Researcher: The target is cysteine and histidine-rich protein 1 homolog, from Ditrysia.

Target sequence: MAEAPESEPPCEPLPSSSHELVAAEVTEDEGPLPKRRRMLEADASERLEYRLGGILCCAVCLDLPQSAVYQCINGHLMCVACFTHLLADARLREESATCPNCRVEISKTSASRNLAVEKTVSELPLECKYCTSVFPRHSLPNHEENQCEERLTSCRFACIGCPWRGPAHEGGAHEAACAHPNKSAAEVLEVIAERERLSHETMAVYNQVMDLLSYEKITFTDLQLKPYRLDEFVHKMYYESSRFTAFSHQWLVKAFVNRNQQDPTQSSEREITYQLIMKSKPMGTCTVQWVVVSGPLGEARLAARLAHHAFSELQPDAPPAVLPLVRRSDANRLLANKALHFRLIMFLCTK

Starting minibinder: RRERVIENFAKMSPAELFLSAAFLINNFLGGDKELMDSLMDFYLEVIDDESDELEEKQRKYSRSFFDKLEAKYYSKLASGLPTN

Predicted structure:
Amino acid sequence: MAEAPESEPPCEPLPSSSHELVAAEVTEDEGPLPKRRRMLEADASERLEYRLGGILCCAVCLDLPQSAVYQCINGHLMCVACFTHLLADARLREESATCPNCRVEISKTSASRNLAVEKTVSELPLECKYCTSVFPRHSLPNHEENQCEERLTSCRFACIGCPWRGPAHEGGAHEAACAHPNKSAAEVLEVIAERERLSHETMAVYNQVMDLLSYEKITFTDLQLKPYRLDEFVHKMYYESSRFTAFSHQWLVKAFVNRNQQDPTQSSEREITYQLIMKSKPMGTCTVQWVVVSGPLGEARLAARLAHHAFSELQPDAPPAVLPLVRRSDANRLLANKALHFRLIMFLCTK
Amino acid sequence: RRERVIENFAKMSPAELFLSAAFLINNFLGGDKELMDSLMDFYLEVIDDESDELEEKQRKYSRSFFDKLEAKYYSKLASGLPTN
Repeated sequence: MAEAPESEPPCEPLPSSSHELVAAEVTEDEGPLPKRRRMLEADASERLEYRLGGILCCAVCLDLPQSAVYQCINGHLMCVACFTHLLADARLREESATCPNCRVEISKTSASRNLAVEKTVSELPLECKYCTSVFPRHSLPNHEENQCEERLTSCRFACIGCPWRGPAHEGGAHEAACAHPNKSAAEVLEVIAERERLSHETMAVYNQVMDLLSYEKITFTDLQLKPYRLDEFVHKMYYESSRFTAFSHQWLVKAFVNRNQQDPTQSSEREITYQLIMKSKPMGTCTVQWVVVSGPLGEARLAARLAHHAFSELQPDAPPAVLPLVRRSDANRLLANKALHFRLIMFLCTK
Repeated sequence: RRERVIENFAKMSPAELFLSAAFLINNFLGGDKELMDSLMDFYLEVIDDESDELEEKQRKYSRSFFDKLEAKYYSKLASGLPTN
């Protein structure tokens, strides 16, 4: 299914099918044609749709809500995804969740679901991404998935290598003329073998996830890394978190700034590396895997990249790992702040 | 191994369960709407639950969640190939 519900702007205006404004009628039969009134009505309708899109958007993500809508006591709107994440993030920090606009407390009981806004958004027009016909938002998914004659479909012989993708109404004609069923058994076997190799590669990700989740427990730690300067050199700064407890051990994280370029005029694509460090003494080897994510205070997107280390008395420091910024240019922006913030998700491998 | 995963989820706090499951949906299923909606509904149901029944509610949900996660991931794998 299309997981790219690419909404153009966060808010979509209504179709311009509104009736013309009531205007003073010309008293004579030879007055101007009403064409100007229709044009003015269309403009006004399009402007209203645009303004509604801005009014009905989620205060956090700025998109039109696609399902449940919540409001704070002052009426600020949050889509259920943003609302739910705000609540969960606050609970993880043992804090009260607050509205991003007015900072009043929000909770399951102090925020209310706004069924009128949900209904209003569900009725707003949206174009089918395939045929551009306009539908109410509530009915568009079924149209795009099951009814649109322009929806992209594949050939029935795609399983043996046919690359065809085209409109649904053209599928029958293509399948009737498709040459791929004429492949030799050897050619079919080669396609199948290649697909199996690709399948095994992508299945490795799933198996890694299942292995991680079979660990005894997962912890989430929101880290604030504060700068620490070596006395006389600013460029020898490093960042360090407070000690924190996970899995009955104490830990901290250090981060370092590396300069990829020596020349200041060449722009410094700075690189941030970090280390997870065990500060307590293990009784043998403590194998941990972890990933860093932005968390609620993070100001840059991070790619999910799994790291691991077998912590022992002899090896209490994990190897340095690169902070996996989605946009490498974000490093300088992060370093301009007084502290680095990210969330550490840790998995303990017990044996 | 799957049963260990389900049991681990059952013993998490509601917030930990929500964040773990959301991470999986976003990282491996590209933010699948159906599964995310189900997760959010469940979290809002249990966010303030301090009863002795919470663990069993979370176990039942987690079993359903991982059934759907596996099915969707397998289907995504097959769709990257010749499937329609």

Modeller: The structures and binding effects are predictions, not measurements, and may be mistaken.

Researcher: Binder loop residue L81 has no lasting target contact. What's the verdict on L81E?

Modeller: Neutral, with predicted binding unchanged. Glutamate also stays clear of the target, which probably explains the tolerance. The starting design remains our template, the best so far.

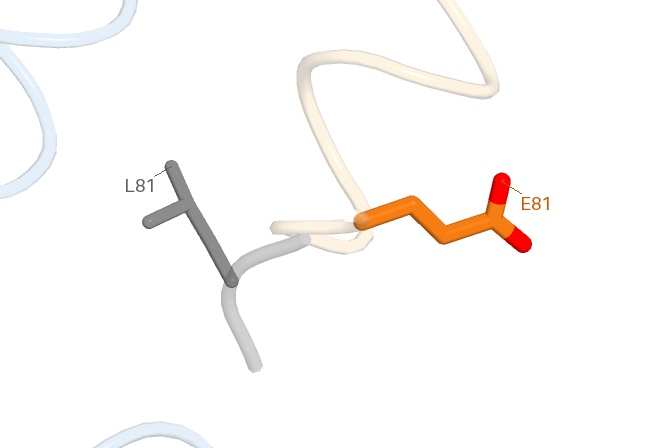
L81E, with the old binder overlaid on the new pose, shows the old side chain gray and the new orange, with no target residue near enough to appear in blue. The close-ups each come from a single predicted structure, whose polar contacts are dashed; only those that persist from model to model count as bonds in the text.

Researcher: In binder helix 1, N8 hydrogen-bonds to the backbone of target L213 and S214, while K33 in helix 3 grazes target Q66. Do N8R and K33S make the binder stickier?

Modeller: No, about equally sticky in the prediction. R8 loses those bonds but rests against target S214, perhaps compensating, and S33 makes no steady contact. Neither is kept.

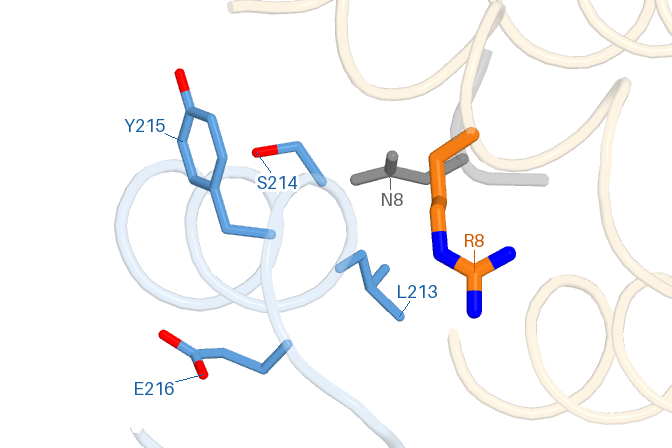
N8R beside target L213, S214, Y215 and E216.

Researcher: F23 in binder helix 2 touches target V291, and M40 in helix 3 covers target V80, A81 and T84. What do F23V and M40R do to the complex's strength?

Modeller: They are predicted to weaken it, so the template stays. V23 meets target V293 instead, while R40 keeps methionine's neighbours. Losing the ring or putting charge on a largely nonpolar patch could each be responsible.

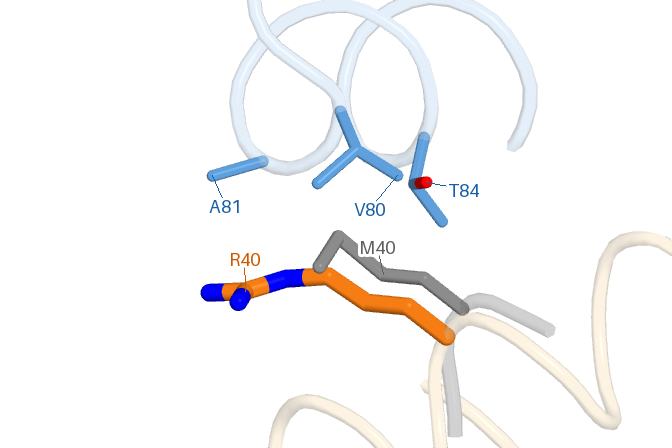
M40R with target V80, A81 and T84.

Researcher: I'm deciding whether to order M40Q, at that same patch, with R2V in helix 1, where arginine has no steady contact. Does this candidate bind better or worse?

Modeller: Neither; computed binding is similar, and the template stands. Q40 keeps the same partners and V2 brushes target M210. The patch apparently accepts an uncharged polar side chain of about methionine's size.

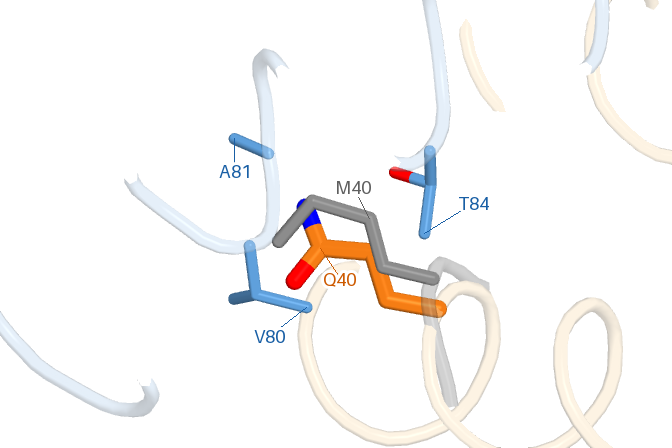
M40Q with target V80, A81 and T84.

Researcher: Binder F18 in helix 2 lies against target T84, H85 and A88. Binder I47 in helix 3 meets target L87, R91 and K108. What's the verdict on F18K with I47L?

Modeller: Unfavourable, with weaker predicted binding, so both are dropped. K18 hydrogen-bonds to target H85 but loses A88. L47 keeps a backbone bond to target R91 but no longer nestles against it. Losing aromatic cover over the target helix seems costly, though neither replacement is isolated.

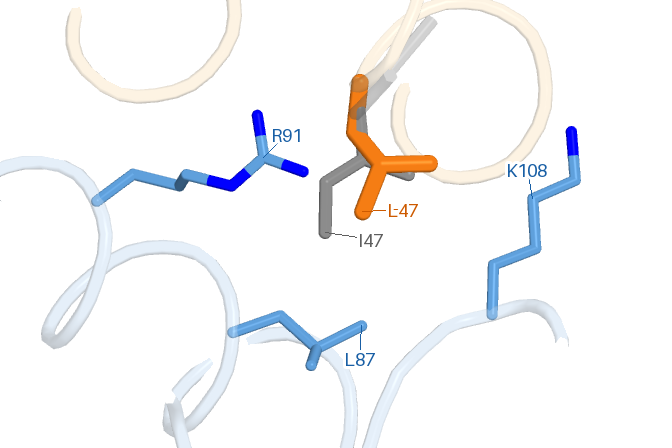
I47L among target L87, R91 and K108.

Researcher: Binder loop residue L29 has no steady partner on the target. Does L29N make the binder stickier?

Modeller: No, it is modelled as about equally sticky. Asparagine finds no partner either, so polarity here probably matters little. The template is unchanged.

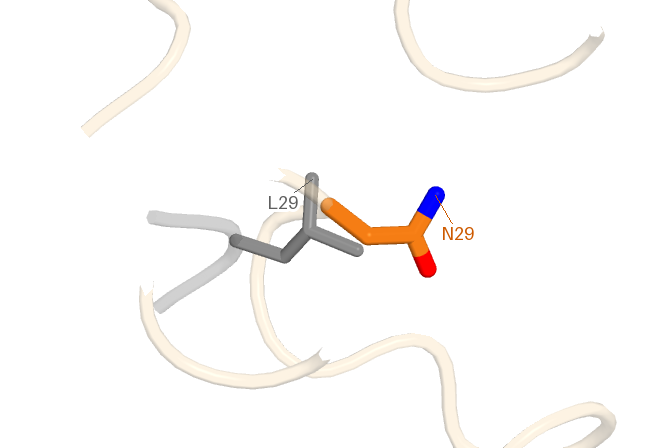
L29N, with no target residue close enough to draw.

Researcher: L19 in binder helix 2 touches target A88, L92 and F220. What does L19F do to the complex's strength?

Modeller: It strengthens the modelled complex. F19 keeps those partners and adds target D89 and R343, while binder A15 gains target L92. The larger ring probably fills the space between the target's helix and strands better. L19F joins the template.

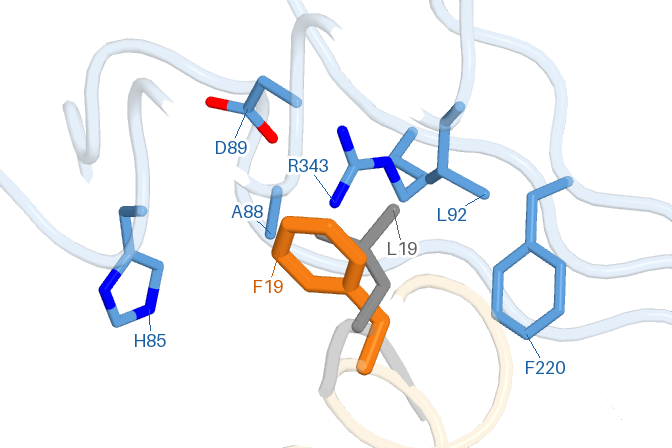
L19F amid target H85, A88, D89, L92, F220 and R343.

Researcher: Binder A22 in helix 2 lacks steady contacts. Y73 in helix 4 leans on target M203 and Y206 and hydrogen-bonds to the backbone of target T202. If I order A22E with Y73L, should I expect better or worse binding?

Modeller: Better; predicted binding improves, and both carry forward. E22 touches and hydrogen-bonds to target H85. L73 loses the backbone bond but retains target M203 and Y206. The new polar contact may supply the gain while leucine preserves the packing, but the effects aren't separated.

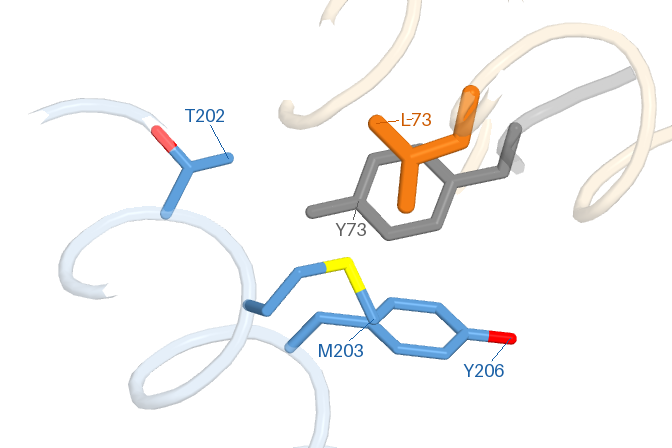
Y73L near target T202, M203 and Y206.

Researcher: Binder F19 now reaches target A88, D89, L92, F220 and R343, and Y43 in helix 3 covers target T84, L87 and A88. What's the verdict on F19N with Y43D?

Modeller: Very unfavourable, with far weaker predicted binding. N19 keeps only target F220 and a hydrogen bond to R343, D43 merely skims target T84, and binder D48 loses its salt bridge to target R91. Two small polar groups probably cannot cover the surface the rings did. The template stays.

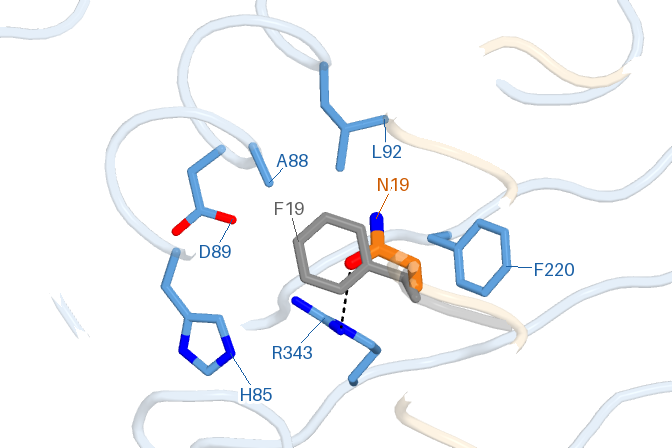
F19N amid target H85, A88, D89, L92, F220 and R343.

Researcher: The binder's terminal R1 hydrogen-bonds to target N207, touches M210 and forms a salt bridge with D211. Does R1M, with L29A at the noncontacting loop position, make it stickier?

Modeller: Yes, stickier by prediction, and both enter the template. M1 lies against target M210 and D211 without the polar bonds, A29 stays clear, and binder N8 settles against target S214. Methionine may suit the nonpolar M210, but the contacts don't clearly explain the gain or which replacement causes it.

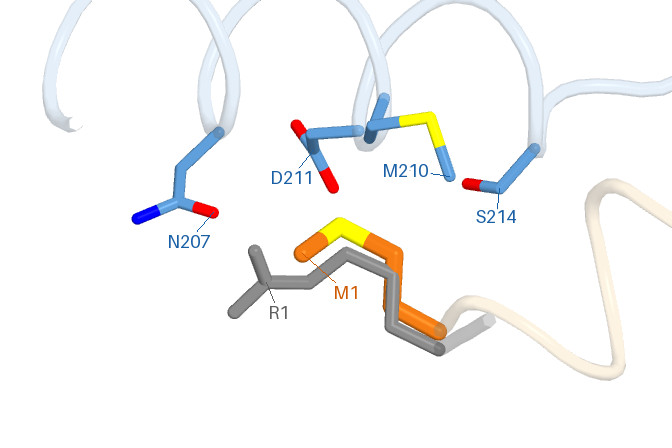
R1M beside target N207, M210, D211 and S214.

Researcher: Binder R2 now grazes target M210, and Y43 still covers target T84, L87 and A88. What do R2M and Y43I do to the complex's strength?

Modeller: Nothing notable is predicted, so neither is kept. M2 sits against target M210. I43 retains only target T84, but binder L44 gains target Y70 and T84. A hydrophobic side chain at 43 may suffice when neighbours take up the slack.

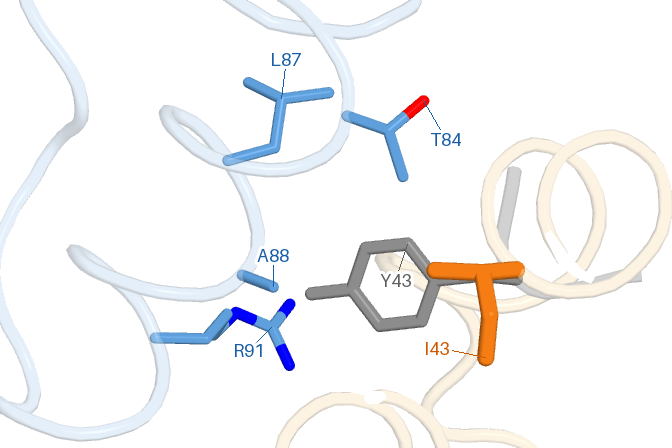
Y43I with target T84, L87, A88 and R91.

Researcher: Binder N8 now bonds to the backbone of target L213, S214 and Y215, and E16 in helix 2 touches target F220. I'm considering ordering N8R with E16M. Is binding better or worse?

Modeller: Neither; it is expected to be about the same, and the template holds. R8 bonds to the backbone of target Y215 and E216, and M16 reaches target I218 and F220. Arginine seems to exchange one set of backbone bonds for another.

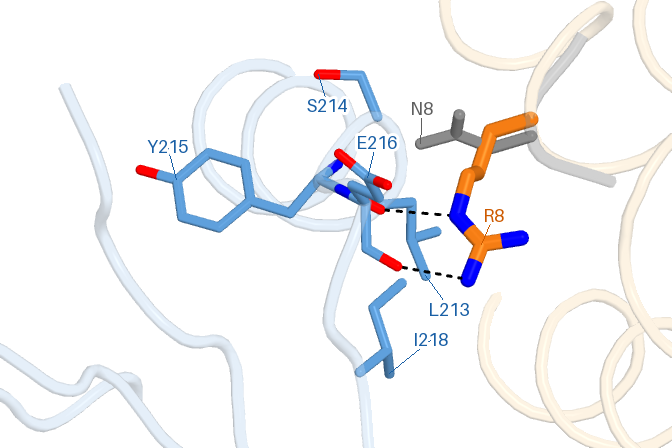
N8R alongside target L213, S214, Y215, E216 and I218.

Researcher: In binder helix 4, F66 meets target M210, and L73 meets target M203 and Y206. What's the verdict on F66I with L73M?

Modeller: Neutral. Computed binding is unchanged, as is the template. Both replacements keep their partners, suggesting that this surface accepts several hydrophobic shapes.

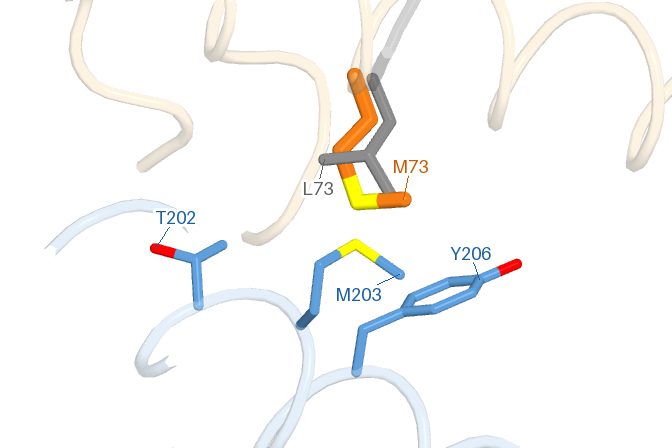
L73M near target T202, M203 and Y206.

Researcher: Binder R4 in helix 1 rests on target S214, and I47 on target L87, R91 and K108. Do R4L and I47W make the binder stickier?

Modeller: No, about equally sticky as modelled, so neither carries forward. L4 only brushes target S214. W47 adds target S107, but its backbone bond and binder D48's salt bridge, both to target R91, disappear. Extra surface may offset lost polar contacts.

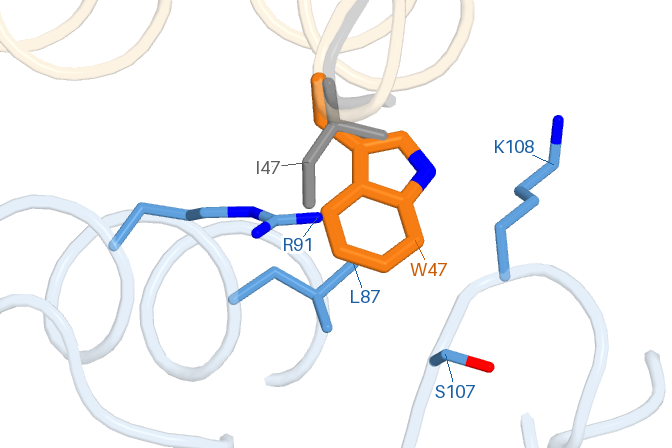
I47W among target L87, R91, S107 and K108.

Researcher: Binder R4 touches target S214, while L44 in helix 3 bonds through its backbone to target K108. What do R4D and L44D do to the complex's strength?

Modeller: Nothing notable in the prediction, and the template stays. Both contacts persist, the backbone bond presumably because it needs no particular side chain. Binder M1 loses its contacts, but binder R2 gains a possibly compensating salt bridge to target D211.

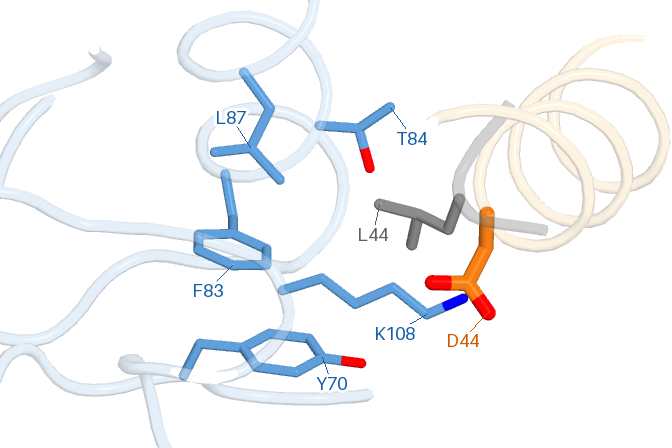
L44D with target Y70, F83, T84, L87 and K108.

Researcher: Binder N8 bonds to the target backbone from L213 to Y215, and Y43 covers target T84, L87 and A88. Before I order N8D with Y43R, does that candidate bind better or worse?

Modeller: Much worse; predicted binding drops sharply, and neither is kept. D8 loses the bonds, plausibly because aspartate cannot donate hydrogen bonds to backbone carbonyls as asparagine and arginine can. R43 scarcely reaches target T84 and A88, echoing aspartate there. Either replacement could dominate the loss.

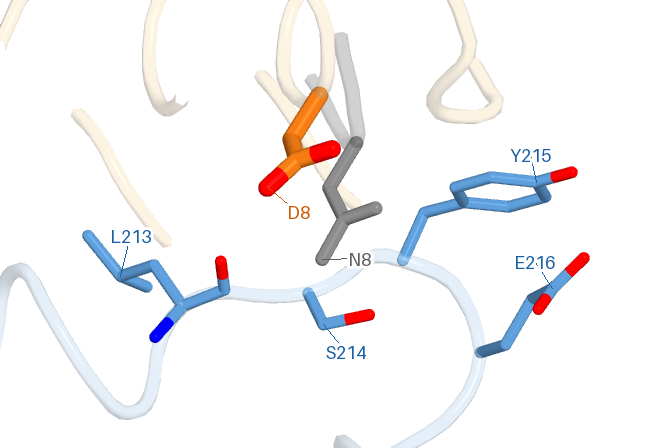
N8D beside target L213, S214, Y215 and E216.

Researcher: Which candidate is best overall?

Modeller: The template carrying R1M, L19F, A22E, L29A and Y73L. It is predicted to bind far better than the start, with a confidently modelled interface.

Its sequence: MRERVIENFAKMSPAELFFSAEFLINNFAGGDKELMDSLMDFYLEVIDDESDELEEKQRKYSRSFFDKLEAKLYSKLASGLPTN

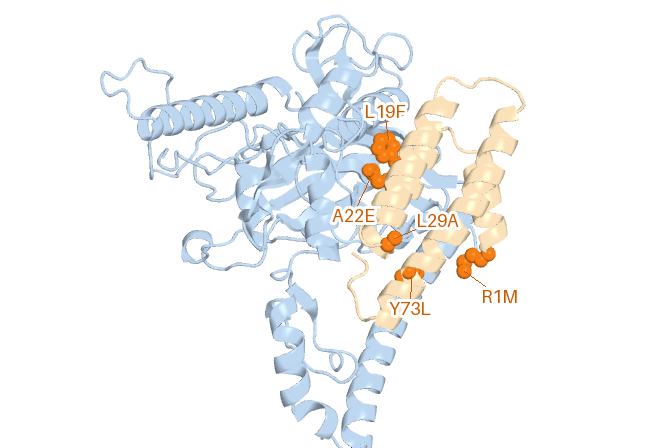
The whole final complex, with the target pale blue, the binder pale orange and side chains that differ from the start as orange spheres.

Researcher: What does this target want from a binder?

Modeller: The predictions favour hydrophobic cover over the target helix from T84 to L92, supplied by binder F18, F19, Y43 and I47, with E22 bonding to target H85. Only phenylalanine at 19 shows a gain as a single replacement. Along target M203 to S214, they favour nonpolar side chains at binder positions 1, 66 and 73, supported by V5, F9, L24 and F28, and a hydrogen-bond donor at 8. Binder F23 links that helix to target V291 and V293.

They disfavour charge at binder positions 18, 40 and 43, aspartate at 8, and smaller side chains at 19 and 23, though each warning rests on paired replacements. Binder positions 2, 4, 33, 44 and 81 appear tolerant, so the predictions favour protecting the aromatic contacts first and placing polar groups where the target offers a partner.